# Reading a nanobody interface on an ANTAR domain-containing protein

The surface covered by this nanobody was mostly helical, with a short loop between helices, and it mixed hydrophobic side chains with charged ones and histidines. It belongs to an ANTAR domain-containing protein from Dermatophilaceae bacterium Sec6.4. All structures and binding effects described here were computed, and none was measured.

Target sequence: MTVHNAHTLSLAMTLTTQLQTALLNRPVIDEAIGLIRSRTGVSSARARERLQTMSQHEHVKMVEIAQHLVDEAIRRTRARHTGS

Starting nanobody: QVQLQESGGGLVQPGGSLRLSCAASGSTDDIILMGWYRQAPGKQREQVATILNNGKAKYADSVKGRFTISRDNAKNTVYLQMNSLKPEDTAVYYCNAYTLFTRSENPASWGQGTQVTVSS

Computed backbone of the complex, before any changes:
């Protein structure tokens, strides 16, 4: 493998890692936005604004709040199935 | 709509303790986090402590090690245990709750506040 090929492979791996990180964070935030939209009818921009406001108020990353919201929604679904 | 009612404020000596309570009623299933803020006369409102439904808490640097926030999920109530109180802790303490699923444009609910006074 030439030095040129090794440099190209390293750059590709770096870009792949950066893209994977972005995709992991974006789906969770998009899921939380979808939950807010589904229950309230607000626009995507307003739903995102609510997450951003909470994130800034709590000094917690938006992805952590979004994950918490998604996890809570899953927990509530399981509770309904076990309640009878 | 979530309604919040604070209690437990009062007058206390420096070094003393108080426990604040904030009871939530109404659409409490939609609450994602609850917290405490305070405002002294002539100052801006500042965050004191917050707690997520999963028990994760955060504190302002000025109260770390002295204040503890906790939540009783069965009662939809959060508490703020305030130990080693100082005169600079004197303020009106407000409870808040964030609901991300309200149809209103304001996702935060606030209580009316409870006065904490720390003086000799």
């Amino acid at each position: 493998m030439t030095v040129h090929n090794a440099h190209t492979l390293s750059l590709a791996m770096t870009l792949t890692t950066q893209l994977q990180t972005a995709l992991l964070n974006r789906p969770v935030i998009d899921e939380a936005i979808g939950l807010i939209r589904s229950r309230t009818g607000v626009s995507s921009a307003r739903a995102r604004e609510r997450l951003q406001t909470m994130s800034q108020h709590e000094h917690v990353k938006m992805v952590e709040i979004a994950q918490h919201l998604v996890d809570e929604a899953i927990r509530r679904t399981r509770a309904r199935h076990t309640g009878s | 709509q979530v309604q919040l009612q604070e209690s437990g404020g009062g007058l206390v000596q420096p070094g003393g303790s108080l426990r604040l309570s904030c009871a939530a009623s109404g659409s409490t299933d939609d609450i994602i986090l609850m917290g405490w803020y305070r405002q002294a006369p002539g100052k801006q409102r500042e965050q004191v402590a917050t707690i997520l439904n999963n028990g994760k808490a955060k504190y302002a640097d000025s109260v770390k090690g002295r204040f503890t926030i906790s939540r009783d999920n069965a009662k939809n109530t959060v508490y703020l245990q305030m130990n080693s109180l100082k005169p600079e802790d004197t303020a009106v303490y407000y409870c808040n709750a964030y609901t991300l699923f309200t149809r209103s444009e304001n996702p935060a609910s606030w209580g009316q506040g409870t006065q904490v006074t720390v003086s000799s």

Residues are numbered sequentially along each chain, without an antibody numbering scheme. Substitutions always refer to the binder, and each variant was built on and compared with the incumbent, the best design up to that point. The starting design could not be placed on the target with confidence.

## The three CDR loops

The first variant combined N54V and K58F in CDR2 and left the prediction essentially unchanged. Two polar side chains became hydrophobic, but there was still no reliable binding geometry in which to judge them. The starting design remained the incumbent.

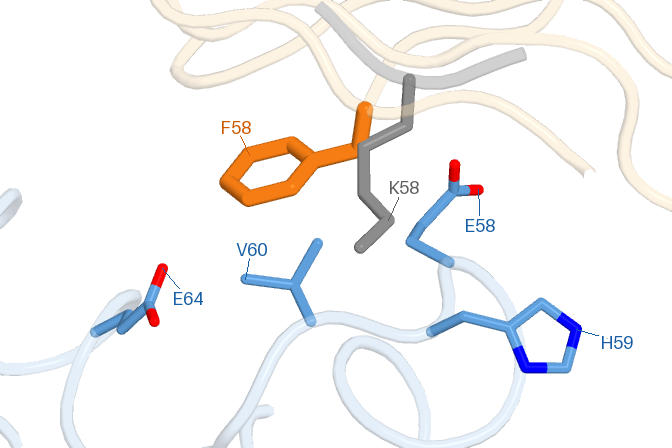
Binder K58F near target E58, H59, V60 and E64, with the old side chain gray, the new one orange and target residues blue. These views use one predicted model apiece and draw its polar contacts as dashes; the text follows the consensus of the predictions, so the two can differ.

L33Y in CDR1 with Y98F in CDR3 was predicted to be harmless, though no help. Adding an aromatic ring at one site and removing a hydroxyl at the other left the placement unresolved, and neither was kept.

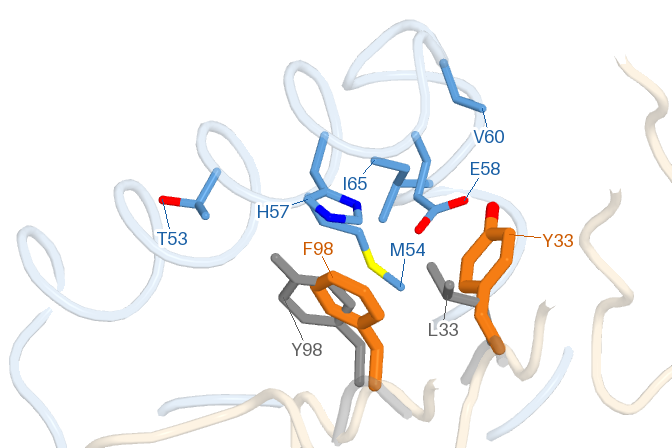
Binder L33Y and Y98F near target T53, M54, H57 and E58.

R103K and S104G, both in CDR3, made no appreciable difference to the prediction. Lysine preserved the positive charge and glycine allowed more backbone freedom, but the model again failed to settle, and the pair was dropped.

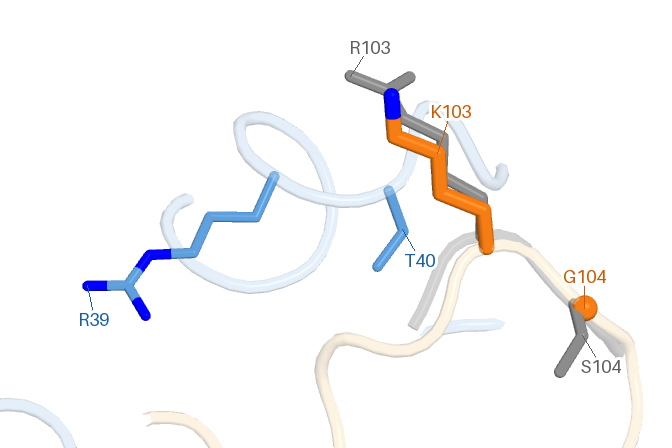
Binder R103K and S104G near target R39 and T40.

With Y98H and L100F in CDR3, the modelled interface neither improved nor deteriorated. A smaller, polar ring at 98 and a larger hydrophobe at 100 gave no trustworthy contacts to interpret, so the incumbent stayed.

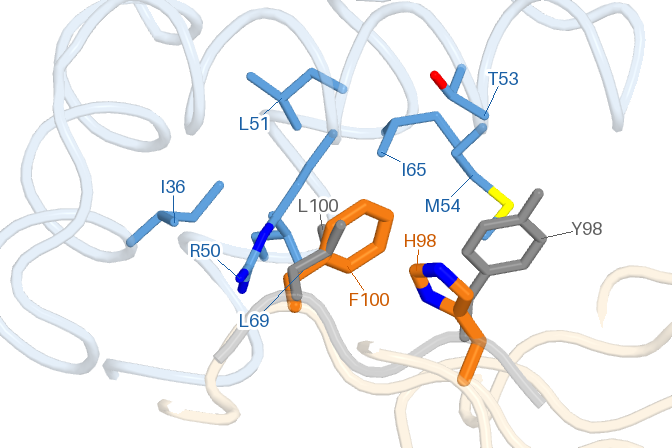
Binder Y98H and L100F near target I36, R50, T53, M54 and L69.

I32H in CDR1 was predicted to be neutral and was not retained. Exchanging a branched hydrocarbon for an imidazole left the binder's position uncertain. A tie between two such uncertain models says little about what a site prefers.

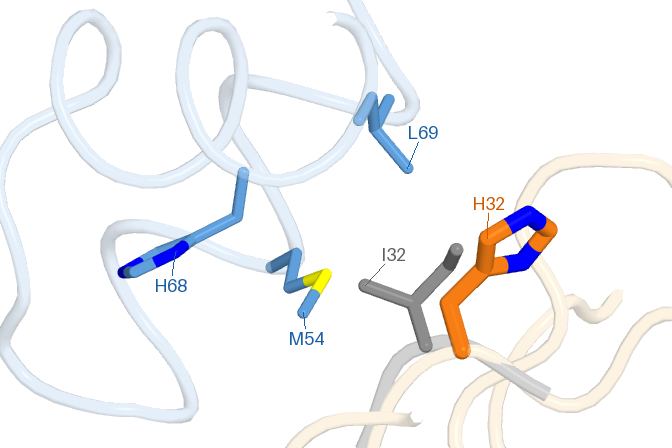
Binder I32H near target M54, H68 and L69.

Y98W with L100F was predicted to stabilize the complex, and this variant became the incumbent. The binder now had a well-defined pose. Its W98 lay against target T53, M54, H57 and E58 and hydrogen-bonded to that glutamate. Its F100 nestled among target I36, R50, L51, M54, I65 and L69, with a backbone hydrogen bond to R50.

The earlier histidine variant had also carried F100, so tryptophan made the difference between those two. An indole offers both a broad packing face and an NH donor, which plausibly suited a patch with a methionine beside a carboxylate.

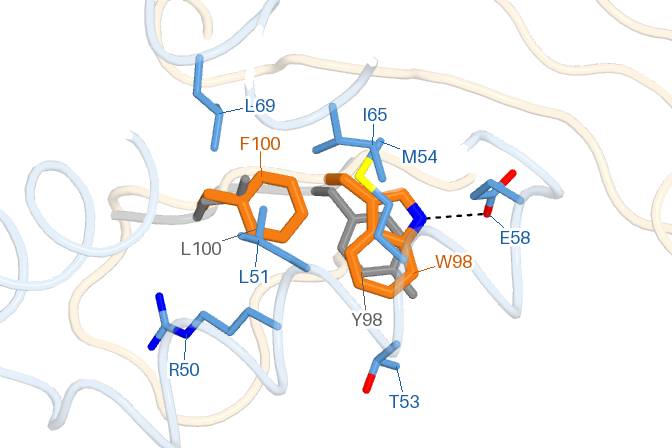
Binder Y98W and L100F against target R50, T53, M54, E58 and L69.

## The polar rim and the hydrophobic patch

K58E in CDR2 was predicted to be harmful and was rejected. Binder K58 had hydrogen-bonded to the backbone of target H59, whereas the glutamate variant had no dependable pose. A carboxylate cannot replace lysine as a donor, and its charge may have been unwelcome near the target's acidic residues.

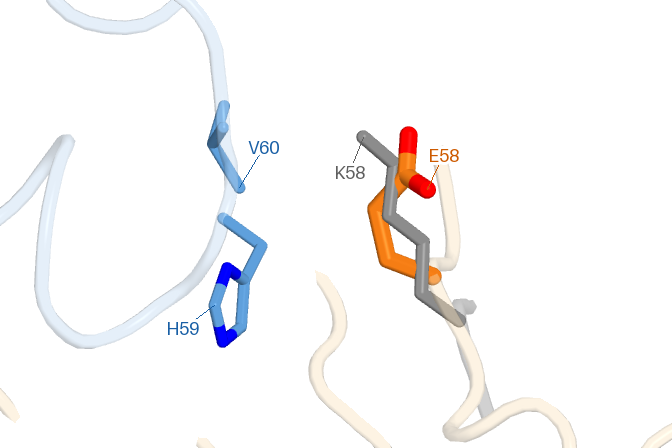
Binder K58E beside target H59 and V60.

The modelled interface deteriorated with S104W in CDR3. Binder S104 had made a backbone hydrogen bond with target R50, and with tryptophan the placement became uncertain. The bulky ring may have disturbed the loop shape supporting that bond, so serine stayed.

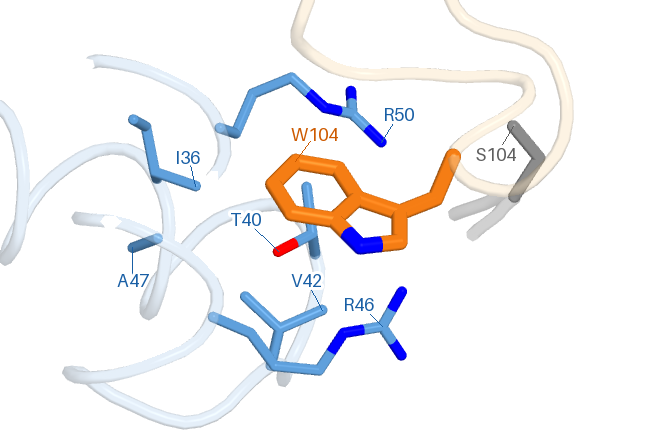
Binder S104W near target I36, T40, R46 and R50.

F100V was predicted to be harmless, but it did not displace the incumbent. Valine gave up phenylalanine's packing with target R50, L51 and I65, while retaining I36, M54, L69 and the backbone hydrogen bond to R50. Filling the whole hydrophobic patch was apparently unnecessary.

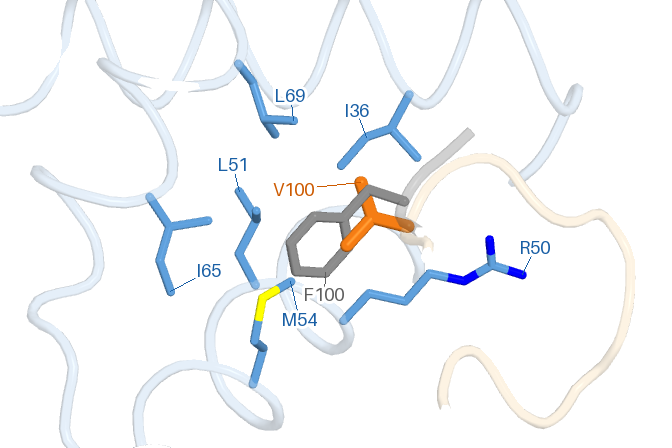
Binder F100V among target I36, R50, L51, M54, I65 and L69.

T28I in CDR1 together with K56Y in CDR2 was predicted to destabilize the complex, and both were discarded. Binder T28 had made no persistent contact, while K56 had formed a salt bridge with target E64. The variant could no longer be positioned reliably. Losing the charge pair may have contributed, but the two substitutions could not be separated here.

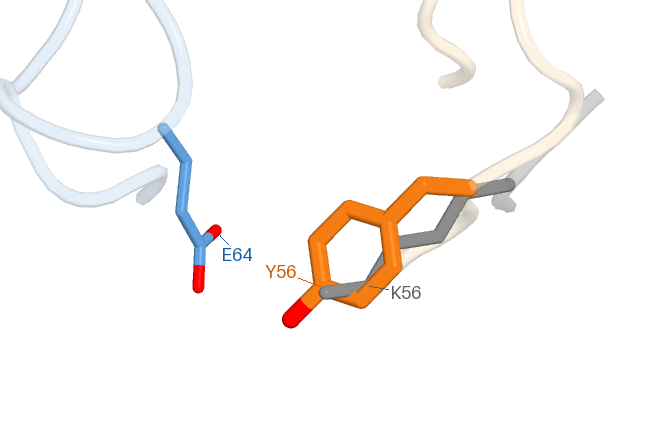
Binder K56Y beside target E64.

Pairing W98F with F100L made the modelled interface deteriorate, so the incumbent stood. Binder F98 touched the same target residues as tryptophan but could not hydrogen-bond to E58. L100 lost contact with target L51 and I65, and a new salt bridge between binder D30 and target R39 did not compensate. Since valine had been tolerated at 100, the change at 98 was the likelier cause.

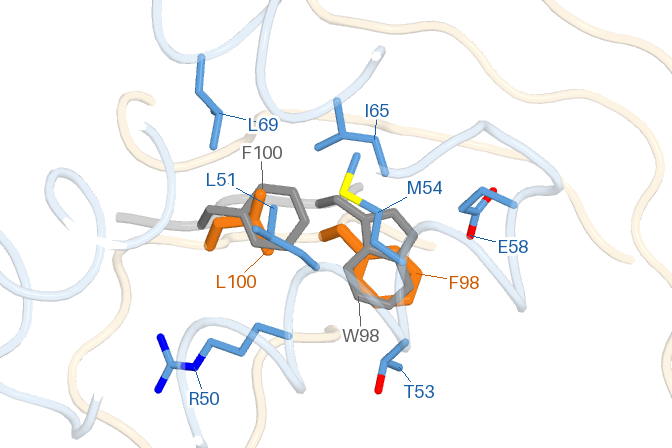
Binder W98F and F100L against target R50, T53, M54, E58 and L69.

I32V with F100L was predicted to be helpful and became the new incumbent. Binder I32 had touched target M54, H68 and L69, whereas valine touched only L69. Leucine, the original residue at 100, kept the backbone hydrogen bond to target R50 and packed against R50, M54 and L69.

Both side chains thus made fewer contacts, which does not explain the gain. Smaller residues may have let the loops sit more comfortably, but neither substitution could be credited alone.

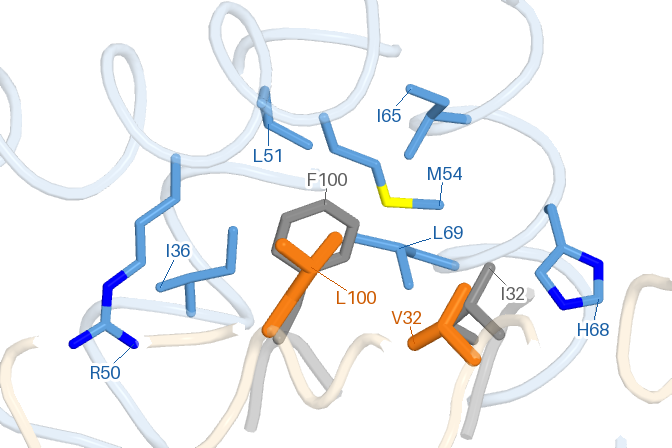
Binder I32V and F100L near target R50, M54, H68 and L69.

## Around the target's histidines

N53S in CDR2 with W98Y was predicted to be strongly harmful and was rejected. The incumbent had a hydrogen bond from binder N53 to target H68, along with W98's packing and its bond to target E58. The variant had no reliable pose. Serine is shorter than asparagine and tyrosine places its donor differently from tryptophan, so either could have broken the fit.

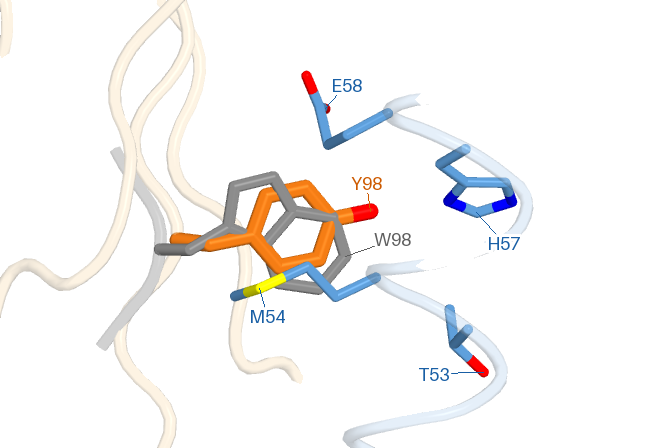
Binder W98Y near target T53, M54, H57 and E58.

K56Y, this time alone, was predicted to destabilize the complex and was not kept. In this incumbent, binder K56 only grazed target E64, and the tyrosine packed against target V60 instead. Binder T50 gained a hydrogen bond to target E58, and binder K58 gained packing with H59. However, binder L52 and N53 both lost their contacts with target H68. The ring seemed to shift CDR2 toward the target's loop at the expense of that histidine.

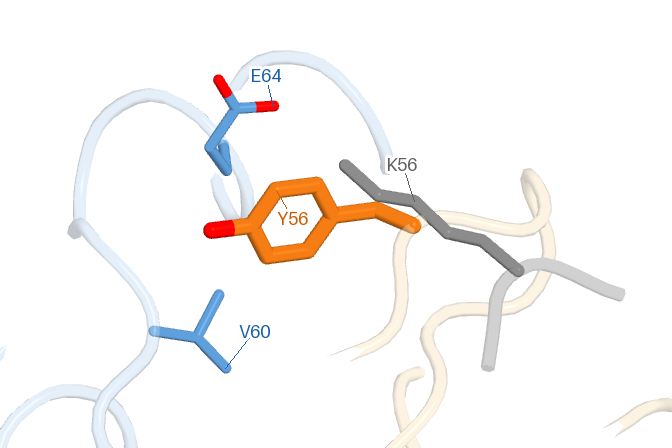
Binder K56Y near target V60 and E64.

The modelled interface deteriorated sharply with V32F and W98L, leaving the incumbent in place. Binder V32 had rested on target L69 and W98 on the patch around M54 and E58, but the variant's placement was unresolved. Phenylalanine may have crowded the first site, while leucine lacked the ring and donor used at the second. Their separate effects remained unknown.

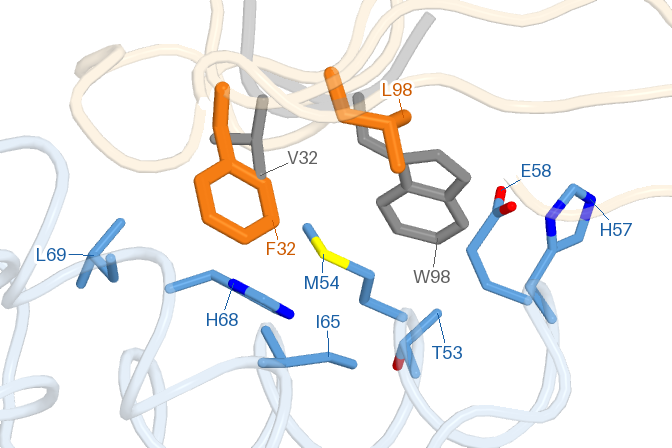
Binder V32F and W98L near target M54, H57, E58, H68 and L69.

A108F in CDR3 was predicted to stabilize the complex greatly, and it was carried forward. Alanine had made no lasting contact, whereas phenylalanine packed against target H57. The gain came despite the loss of a backbone hydrogen bond between binder D29 and target R76. The larger ring probably supplied a flat surface for the histidine that a methyl group could not provide.

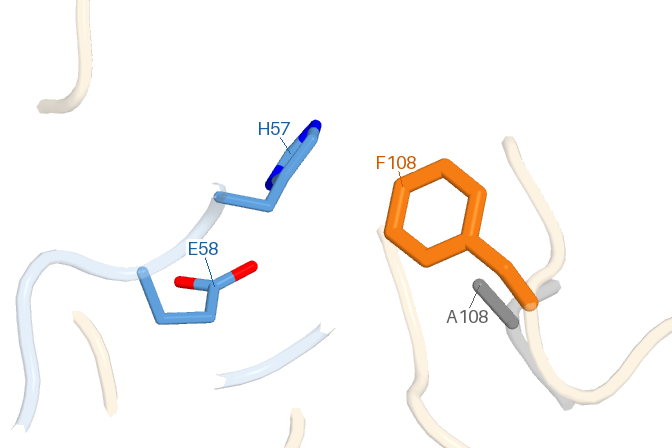
Binder A108F beside target H57 and E58.

F108V was predicted to be harmful, so phenylalanine stayed. Like alanine, valine failed to maintain contact with the target, and the packing on H57 disappeared. Hydrophobicity alone seemed insufficient here without the reach or shape of the ring.

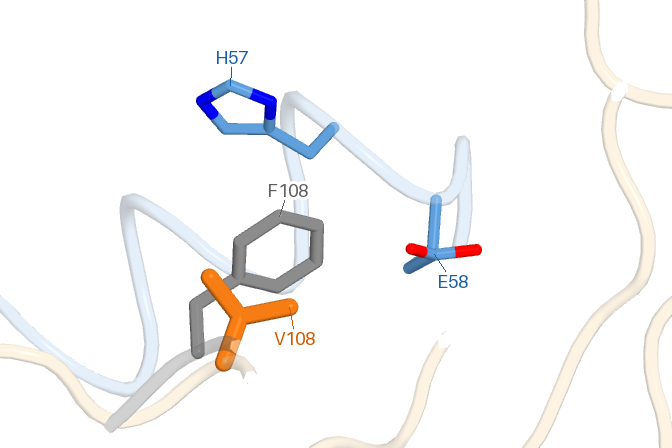
Binder F108V beside target H57 and E58.

N53G combined with K56Y was predicted to destabilize the complex severely and was discarded. Glycine only brushed target H68, to which asparagine had hydrogen-bonded. Binder Y56 packed against target V60 and E64, although the lysine had made no stable contact in this incumbent. Elsewhere, binder K58 lost its hydrogen bond to the backbone of target E58, and binder P107 left target R50. As with K56Y alone, new packing came with a weaker hold on H68, though glycine's share of the damage was not isolated.

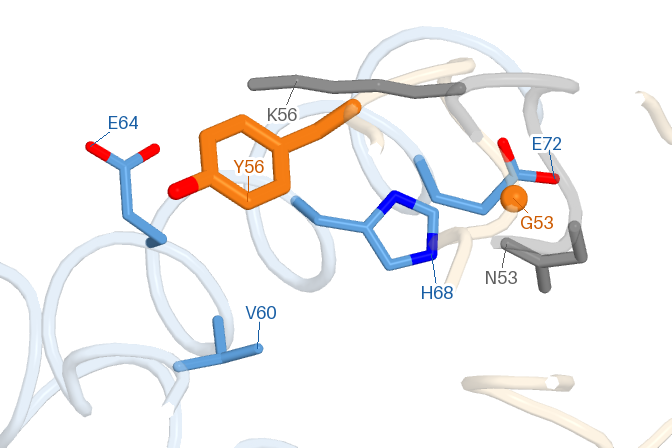
Binder N53G and K56Y near target V60, E64, H68 and E72.

## What the target asks of a binder

The best design overall was the A108F variant, which differed from the start by I32V, Y98W and A108F. Its modelled interface was greatly improved and confidently placed.

Final nanobody: QVQLQESGGGLVQPGGSLRLSCAASGSTDDIVLMGWYRQAPGKQREQVATILNNGKAKYADSVKGRFTISRDNAKNTVYLQMNSLKPEDTAVYYCNAWTLFTRSENPFSWGQGTQVTVSS

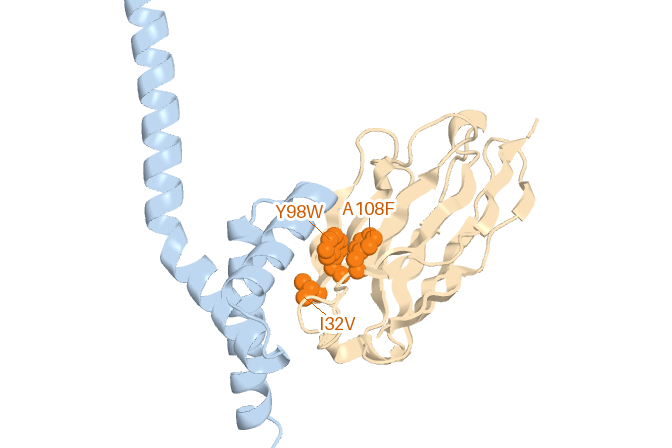
The whole final complex, with the target pale blue, the binder pale orange and the side chains that differ from the start as orange spheres.

The predictions favored aromatic packing and hydrogen bonding around target H57 and E58. Tryptophan at binder 98 supplied both, and phenylalanine at 108 added a ring against H57. Binder Y37 and W110 also packed on that histidine, while Y37, Q47 and N96 hydrogen-bonded to the glutamate.

On the hydrophobic patch around target M54 and L69, modest side chains sufficed, with valine at binder 32 and leucine at 100 favored as a pair. Binder L33 covered target M54 and E58, and F101 covered L35, I36, R39 and L69, although F101 was never varied. The CDR3 residues L100, T102 and S104 held target R50 through backbone hydrogen bonds.

At the rim, the predictions favored keeping the binder's polar residues: N53 and N54 bonding to target H68, K58 to the backbone of target E58 and H59, and D30 pairing with target R39. They argued against tyrosine at binder 56, glutamate at 58, tryptophan at 104 and a short side chain at 108. Every variant that replaced W98 or N53 also fared worse in the models, though always alongside another substitution.